# Fitting an antibody to the helical face of a RelE/ParE toxin

How does a binder cover a surface that mixes oily side chains with a crowd of negative charges? Burying hydrophobic groups is generally favorable, but burying a carboxylate without a partner is costly. This is the problem posed by a largely helical site on a type II toxin-antitoxin system RelE/ParE family toxin from Gammaproteobacteria.

Target sequence: MKLDIRVRPAAESDVEELFHWYEEQSPGLGRRFVNELDVVYARIQVTPRIYATLYRGIRRAMLKRFPVGVFYVEKESVVKVVAVNHLARNPSVWQRRN

Starting antibody Fv: VH: EVKLLESGPGLVAPSESLSITCTISGFPPTKYLASWIRQPPGKGLEWLGVIYSNGSAYFNSLFKSRLSITRDNSKSQVFLEMDSLQTDDTAMYYCAKVTVWYYIDYWGQGTSVTVSS VL: EIVMTQSPKFMSTSIGDRVNITCKATQNVENKVTWYQQKPGQSPQALIFLASNRFTGVPARFTGSGSGTDFTLTINNVKSEDLADYFCLQSINPVNTFGSGTKLEIK

Here is the predicted structure of the unmutated complex.
Amino acid sequence: MKLDIRVRPAAESDVEELFHWYEEQSPGLGRRFVNELDVVYARIQVTPRIYATLYRGIRRAMLKRFPVGVFYVEKESVVKVVAVNHLARNPSVWQRRN
Amino acid sequence: EVKLLESGPGLVAPSESLSITCTISGFPPTKYLASWIRQPPGKGLEWLGVIYSNGSAYFNSLFKSRLSITRDNSKSQVFLEMDSLQTDDTAMYYCAKVTVWYYIDYWGQGTSVTVSS
Amino acid sequence: EIVMTQSPKFMSTSIGDRVNITCKATQNVENKVTWYQQKPGQSPQALIFLASNRFTGVPARFTGSGSGTDFTLTINNVKSEDLADYFCLQSINPVNTFGSGTKLEIK
């Protein structure tokens, strides 16, 4: 069973910022980043509780080839993505979004 | 609200150059890609190229030698230039906003270009 | 270069029918296929993204399926407003390719 996923506007903006940053580092890297992100989104839609909660119900799924976490909650059979951040970034950025 | 508006010459003589400006409003220029697509009368869609927010561009190989796609993020504008036009370059020319997720989410209304003596 | 072979080129159908439009890619494009509808005199509008997801506002009678090289747009219970040209687009690489298009007419 695959849950609906809803990416909040702030998280979509995170994705856009990371995509363009990776493209500046190397042509095509942004597309590889978003391709892996799509796989991670699909995984948390199927098994939303596979990762433990980190902070007030927020869970983190990690990309394999990028130092980026997908921060999400599962409520009422919907996965809500609240942030997509580089792991070196201050945790308060995603902790304030719920 | 996102809006795209193409502005082009309408009529171009054979062997001359085409320049079209697309003005994109309602979305930050640093957060989208833009594509150019054309449609000859009564025919299908031909993908011409895409430009990333950083100015990197990729082109349909059939047109690569005579296409240039550039952008000015400070004006929220994207530009198409095509050299050496012939009558079979007559088409509706569209600009389009492309998401980082591989698809066009907004199309301009298009601008008609006729190549005729 | 990835070629998208779209079929049929032309289809005449009746209200209430089921229509299938196919696109076949010359290489694996994963799920990176988008379907567009172009009504007469209009710019194209998106129907389906990432092979199978409907854009907001697209009626449920439009469904997309497939992965890899073979993709299908299905229109169930065709309505008169579905008179349009339909196009697939692959976008696995920065250089994209449209299918040649399918003209759907309603009897």

Nothing here is measured in a lab: the structures are predicted and each outcome is computed. Numbering runs sequentially along each chain, without an antibody numbering scheme. Binder residues are labelled heavy or light, and their partners belong to the target. Each mutant is compared with the parent sequence, meaning the best design so far.

## The Asp38 rim and the hydrophobic center

The first swap is light Asn31→Asp, in CDR-L1, where the amide hydrogen-bonds to target Asp38. The mutant ranks far worse, and the model finds no convincing way to dock it. The likely reason is that a hydrogen-bond donor has become a negative charge facing another carboxylate.

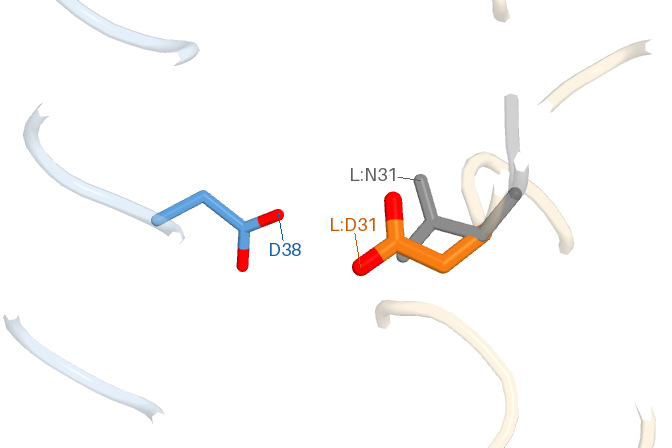
Light Asn31→Asp beside target Asp38, with the old side chain gray, the new one orange and the target blue. These views use one predicted model apiece and draw its polar contacts as dashes; the text follows the consensus of the predictions, so the two can differ.

Heavy Tyr102→Leu replaces a CDR-H3 ring that lies against target Arg31. Predicted binding is about the same, so the parent sequence stays. Leucine makes no lasting contact, and hydrogen bonds vanish from heavy Thr30 to His20, heavy Trp101 to Glu12 and light Ser91 to Arg31. These losses do not explain the level result.

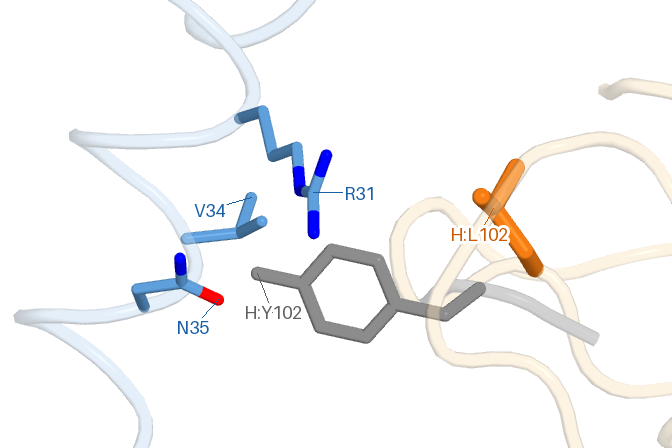
Heavy Tyr102→Leu with target Arg31, Val34 and Asn35.

Heavy Leu33→Val and heavy Val100→Ile come together. Both original residues touch target Phe19, and Val100 also meets Glu16. The pair is predicted to impair binding and gives no reliable pose. Shortening one side chain while lengthening the other may spoil the fit around Phe19, though either swap could be responsible.

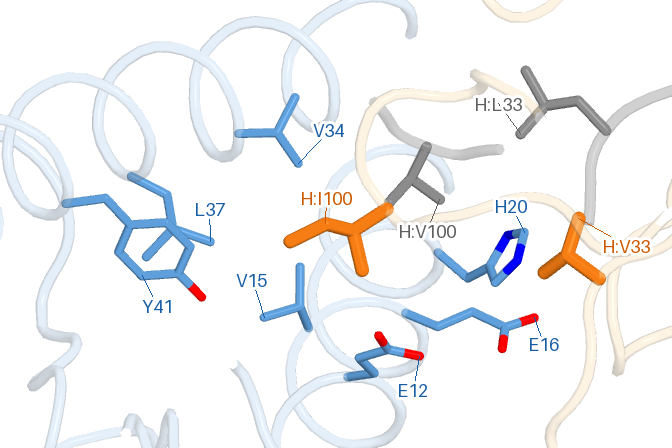
Heavy Leu33→Val and Val100→Ile with target Glu12, Val15, Glu16, His20, Val34, Leu37 and Tyr41.

## Heavy-chain loops along the acidic helix

Heavy Ser56→Arg changes a CDR-H2 residue that has no consistent contact with the target. This mutant comes out far ahead in the prediction and becomes the parent sequence. The arginine forms a salt bridge with Glu23, hydrogen-bonds to that residue's backbone and rests against Pro27. Hydrogen bonds also appear from heavy Asn54 to Glu24 and from the light Asn93 backbone to Arg31. A long, positive side chain probably helps by reaching an acid that serine cannot.

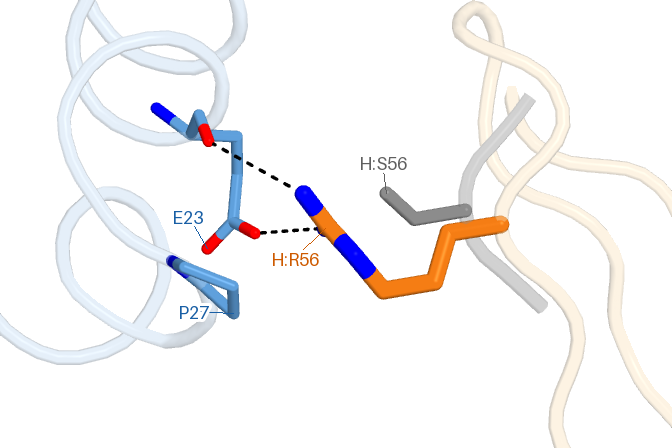
Heavy Ser56→Arg with target Glu23 and Pro27.

The next mutant pairs heavy Lys31→Arg with light Asn93→Phe. The lysine, in CDR-H1, hydrogen-bonds to Ser13, touches Glu16 and forms a salt bridge with Glu17, while the CDR-L3 asparagine has its backbone bond to Arg31. Predicted binding is much weaker. The arginine merely rests on Glu17, and the phenylalanine only grazes Arg31.

The whole antibody also shifts. Light Lys32 gains a salt bridge to Asp38 and light Ser52 a hydrogen bond to Lys2, but heavy Asp105 approaches the like-charged Glu12, and heavy Leu33, Tyr52 and Asn54 lose contacts with Phe19, Glu23 and Glu24, respectively. Either swap may drive the move, yet conserving charge clearly does not guarantee a salt bridge.

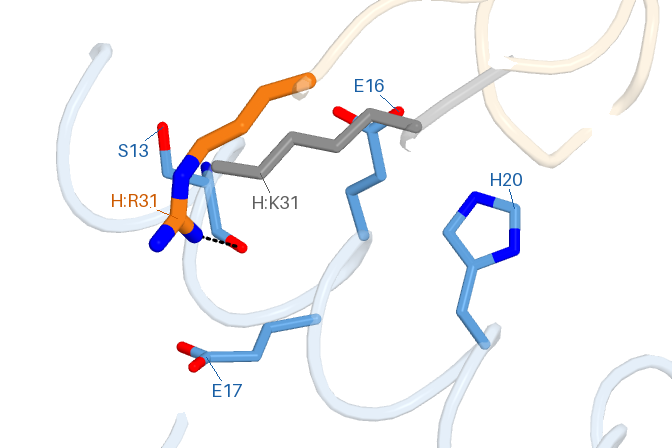
Heavy Lys31→Arg with target Ser13, Glu16, Glu17 and His20.

Heavy Phe27→Tyr and heavy Tyr52→Lys alter two aromatic contacts, the first with Glu16 and the second with Phe19 and Glu23. The mutant ranks far worse and has no dependable pose. Lysine might suit Glu23, but it offers Phe19 no ring. That is a plausible cause, although the added hydroxyl at heavy position 27 may also contribute.

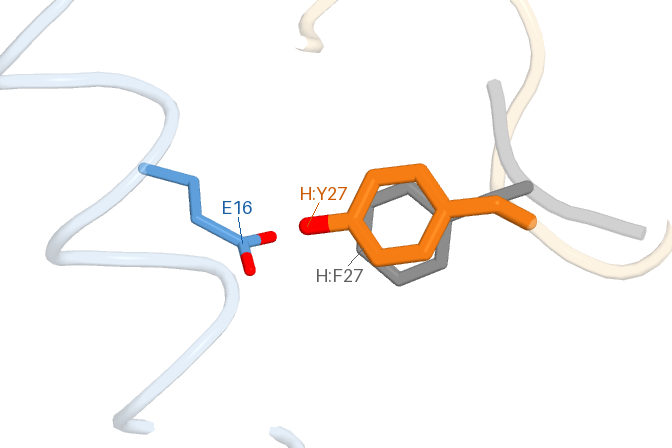
Heavy Phe27→Tyr overlaid on the parent's pose, with target Glu16.

## CDR-H3 and CDR-L3 around the second helix

Heavy Trp101→Tyr is combined with light Ile92→Val. The tryptophan spreads across Val15, Val34, Leu37, Asp38 and Tyr41, and the isoleucine binds Arg31 through its backbone. The mutant falls far behind in the prediction, with no trustworthy docking. Valine keeps the same backbone groups, so suspicion falls on tyrosine being too small for the broad hydrophobic patch, though neither swap is tested alone.

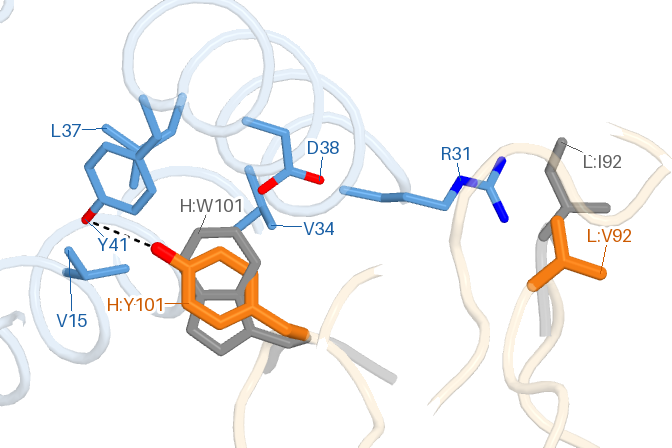
Heavy Trp101→Tyr and light Ile92→Val with target Val15, Arg31, Val34, Leu37, Asp38 and Tyr41.

Heavy Tyr102→Phe removes a single hydroxyl. In the current parent sequence, the tyrosine touches Phe19, Arg31 and Val34 and hydrogen-bonds to the Arg31 backbone. The swap is predicted to improve binding and is carried forward. Phenylalanine keeps the Phe19 and Arg31 contacts while giving up the others. Perhaps the hydroxyl costs more to strip of water than its bond repays. Since leucine only matches tyrosine in the earlier parent, the advantage may need both a ring and a nonpolar tip.

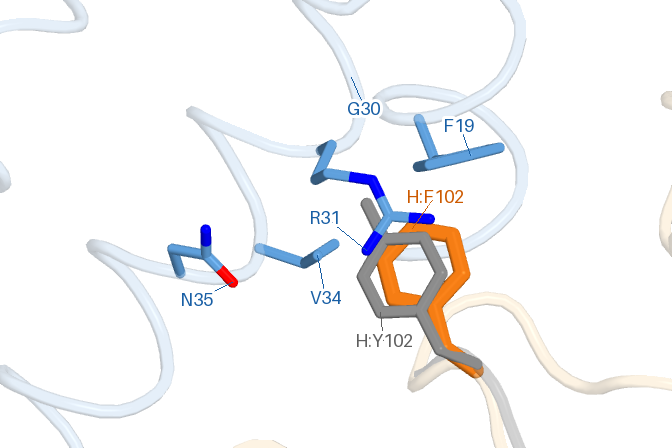
Heavy Tyr102→Phe with target Phe19, Gly30, Arg31, Val34 and Asn35.

Light Ser91→His enlarges a CDR-L3 residue whose backbone hydrogen-bonds to Arg31. The mutant ranks worse. Histidine holds no stable contact with the target, heavy Leu33 leaves Phe19, and light Asn31 loses its bond to Asp38. The bulkier side chain probably displaces the loop and its neighbors, so even a backbone contact can depend on side-chain size.

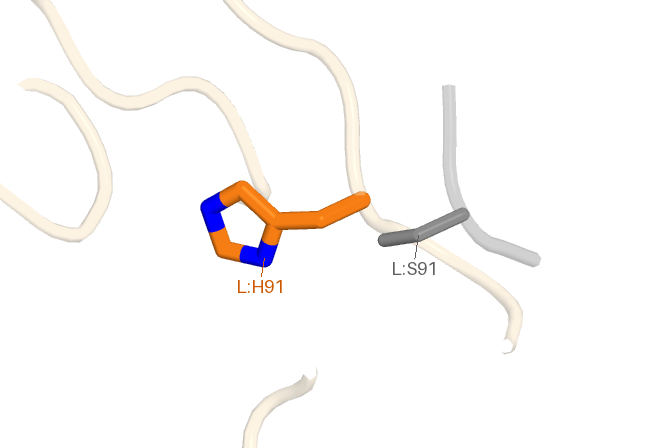
Close-up of light Ser91→His, with no target residue near enough to be drawn.

Light Ile92→Phe and light Asn93→Thr follow in the same loop. The isoleucine has its backbone bond to Arg31, which the asparagine now only brushes. Predicted binding is stronger, and both swaps enter the parent sequence. The new residues meet Arg31 just as the old ones do, while heavy Lys31 gains packing against Glu17. These contacts hardly explain the gain, and neither swap can take sole credit.

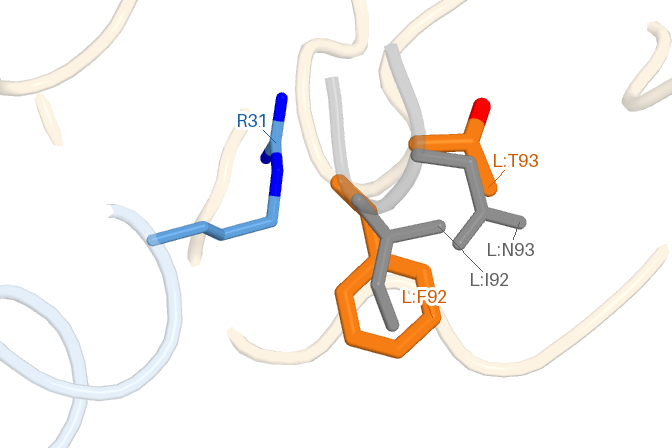
Light Ile92→Phe and Asn93→Thr with target Arg31.

## The surface around Phe19

Heavy Val100→Phe accompanies light Phe92→Leu. The valine sits against Glu16 and Phe19, and the light-chain phenylalanine bonds to Arg31 through its backbone. The mutant is far inferior in the prediction and cannot be placed with confidence. A ring may overcrowd the valine's space, which would fit the earlier setback involving isoleucine, but both mutants carry a second swap.

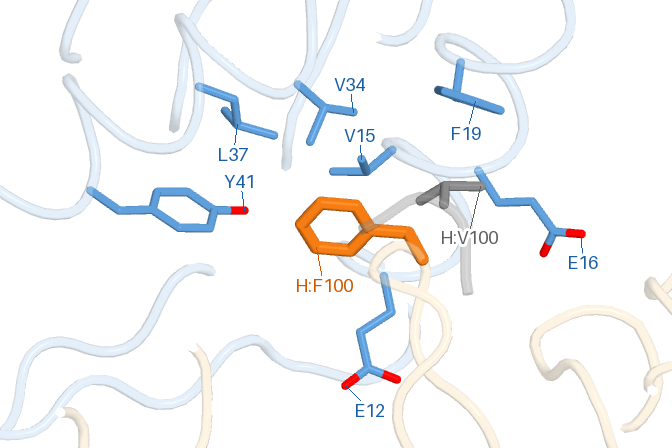
Heavy Val100→Phe with target Glu12, Val15, Glu16, Phe19, Val34, Leu37 and Tyr41.

Heavy Val100→Arg and heavy Phe102→Arg replace two residues that share Phe19, the first also touching Glu16 and the second Arg31. Predicted binding is much weaker, and no credible pose emerges. Despite the acids nearby, these swaps would probably bury charge against a hydrophobic ring and bring a positive side chain close to target Arg31.

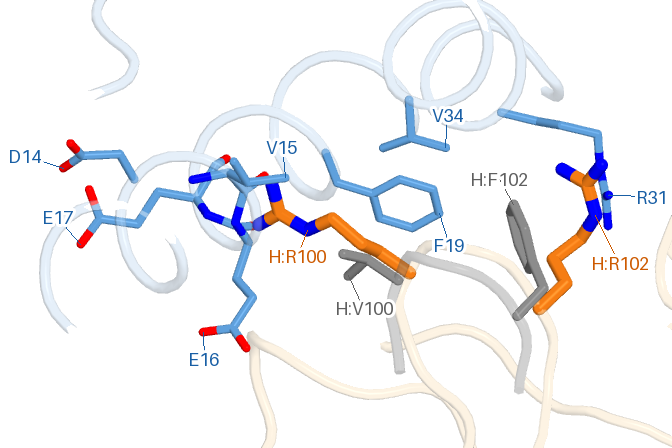
Heavy Val100→Arg and Phe102→Arg overlaid on the parent's pose, with target Asp14, Val15, Glu16, Glu17, Phe19, Arg31 and Val34.

Heavy Leu33→Tyr, made alone, changes the CDR-H1 contact with Phe19. It ranks far worse, and the docking becomes uncertain. Tyrosine is likely too long and rigid for this space. Together with the mutant containing valine here, this suggests that leucine is close to the required size.

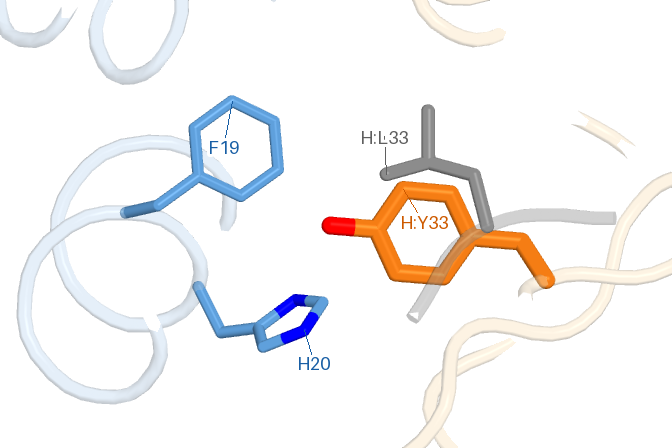
Heavy Leu33→Tyr with target Phe19 and His20.

## The edges near Pro27 and Asp38

Heavy Tyr58→Phe and light Leu50→Ile involve residues that only skim the target, at Pro27 and Asp38 respectively. The prediction is essentially unchanged, and the parent sequence stands. Neither new residue keeps a regular contact, though heavy Thr30 now rests on His20. Such peripheral positions seem to tolerate conservative swaps.

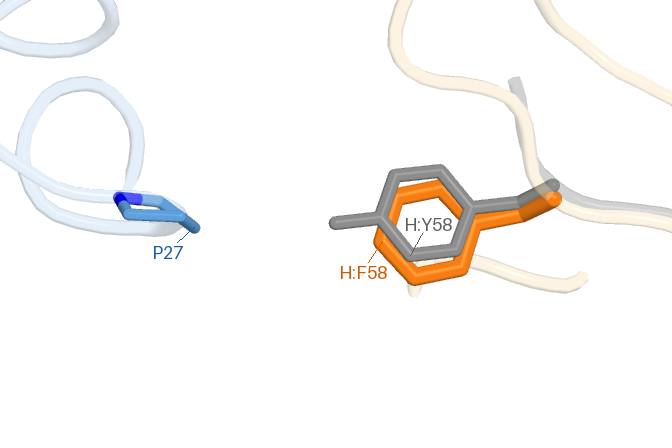
Heavy Tyr58→Phe with target Pro27.

Light Asn31→Val is paired with light Pro94→Ser. In this parent sequence the asparagine makes only slight contact with Asp38, as does the proline with Arg31. The mutant comes out far behind in the prediction. Valine loses touch with the target, while serine still grazes Arg31. Light Lys32 gains a salt bridge to Asp38 and light Thr93 a backbone bond to Arg31, but heavy Trp101 pulls away from Leu37, Asp38 and Tyr41. That lost packing probably outweighs the gains. Either light-chain residue may support the interface indirectly.

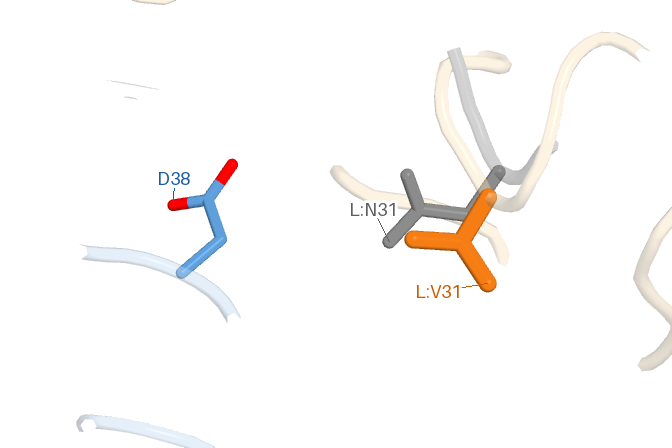
Light Asn31→Val with target Asp38.

## What this target wants from a binder

The best design overall carries heavy Ser56→Arg, heavy Tyr102→Phe, light Ile92→Phe and light Asn93→Thr. It ranks far better than the start, and its interface is predicted with confidence.

Final design: VH: EVKLLESGPGLVAPSESLSITCTISGFPPTKYLASWIRQPPGKGLEWLGVIYSNGRAYFNSLFKSRLSITRDNSKSQVFLEMDSLQTDDTAMYYCAKVTVWFYIDYWGQGTSVTVSS VL: EIVMTQSPKFMSTSIGDRVNITCKATQNVENKVTWYQQKPGQSPQALIFLASNRFTGVPARFTGSGSGTDFTLTINNVKSEDLADYFCLQSFTPVNTFGSGTKLEIK

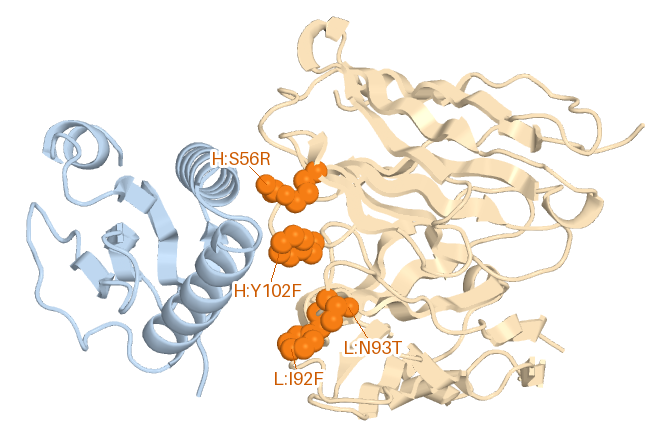
The whole final complex, with the target pale blue, the binder pale orange and side chains that differ from the start as orange spheres.

The predictions favor a closely fitted hydrophobic center. Heavy Trp101 covers Val15, Val34, Leu37 and Tyr41 and hydrogen-bonds to Glu12. Target Phe19 is best served by medium and small aliphatic side chains at heavy Leu33 and Val100, with rings at heavy Tyr52 and Phe102.

Around that center, they favor well-placed positive charges: heavy Lys31 at Glu17 and heavy Arg56 at Glu23. Heavy Ser53 and Asn54 supply hydrogen bonds to His20 and Glu24, and heavy Phe27 rests on Glu16. Target Arg31 is held by the backbone of light residues 91 and 92, with a small serine preferred at 91 and the Phe92–Thr93 pair favored beside it.

The predictions argue against a negative charge facing Asp38 and against extra bulk at heavy 33 or light 91. With less certainty, because the swaps come in pairs, they also discourage enlarging heavy Val100, shrinking heavy Trp101, putting charge against Phe19, and disturbing heavy Lys31, light Asn31 or light Pro94.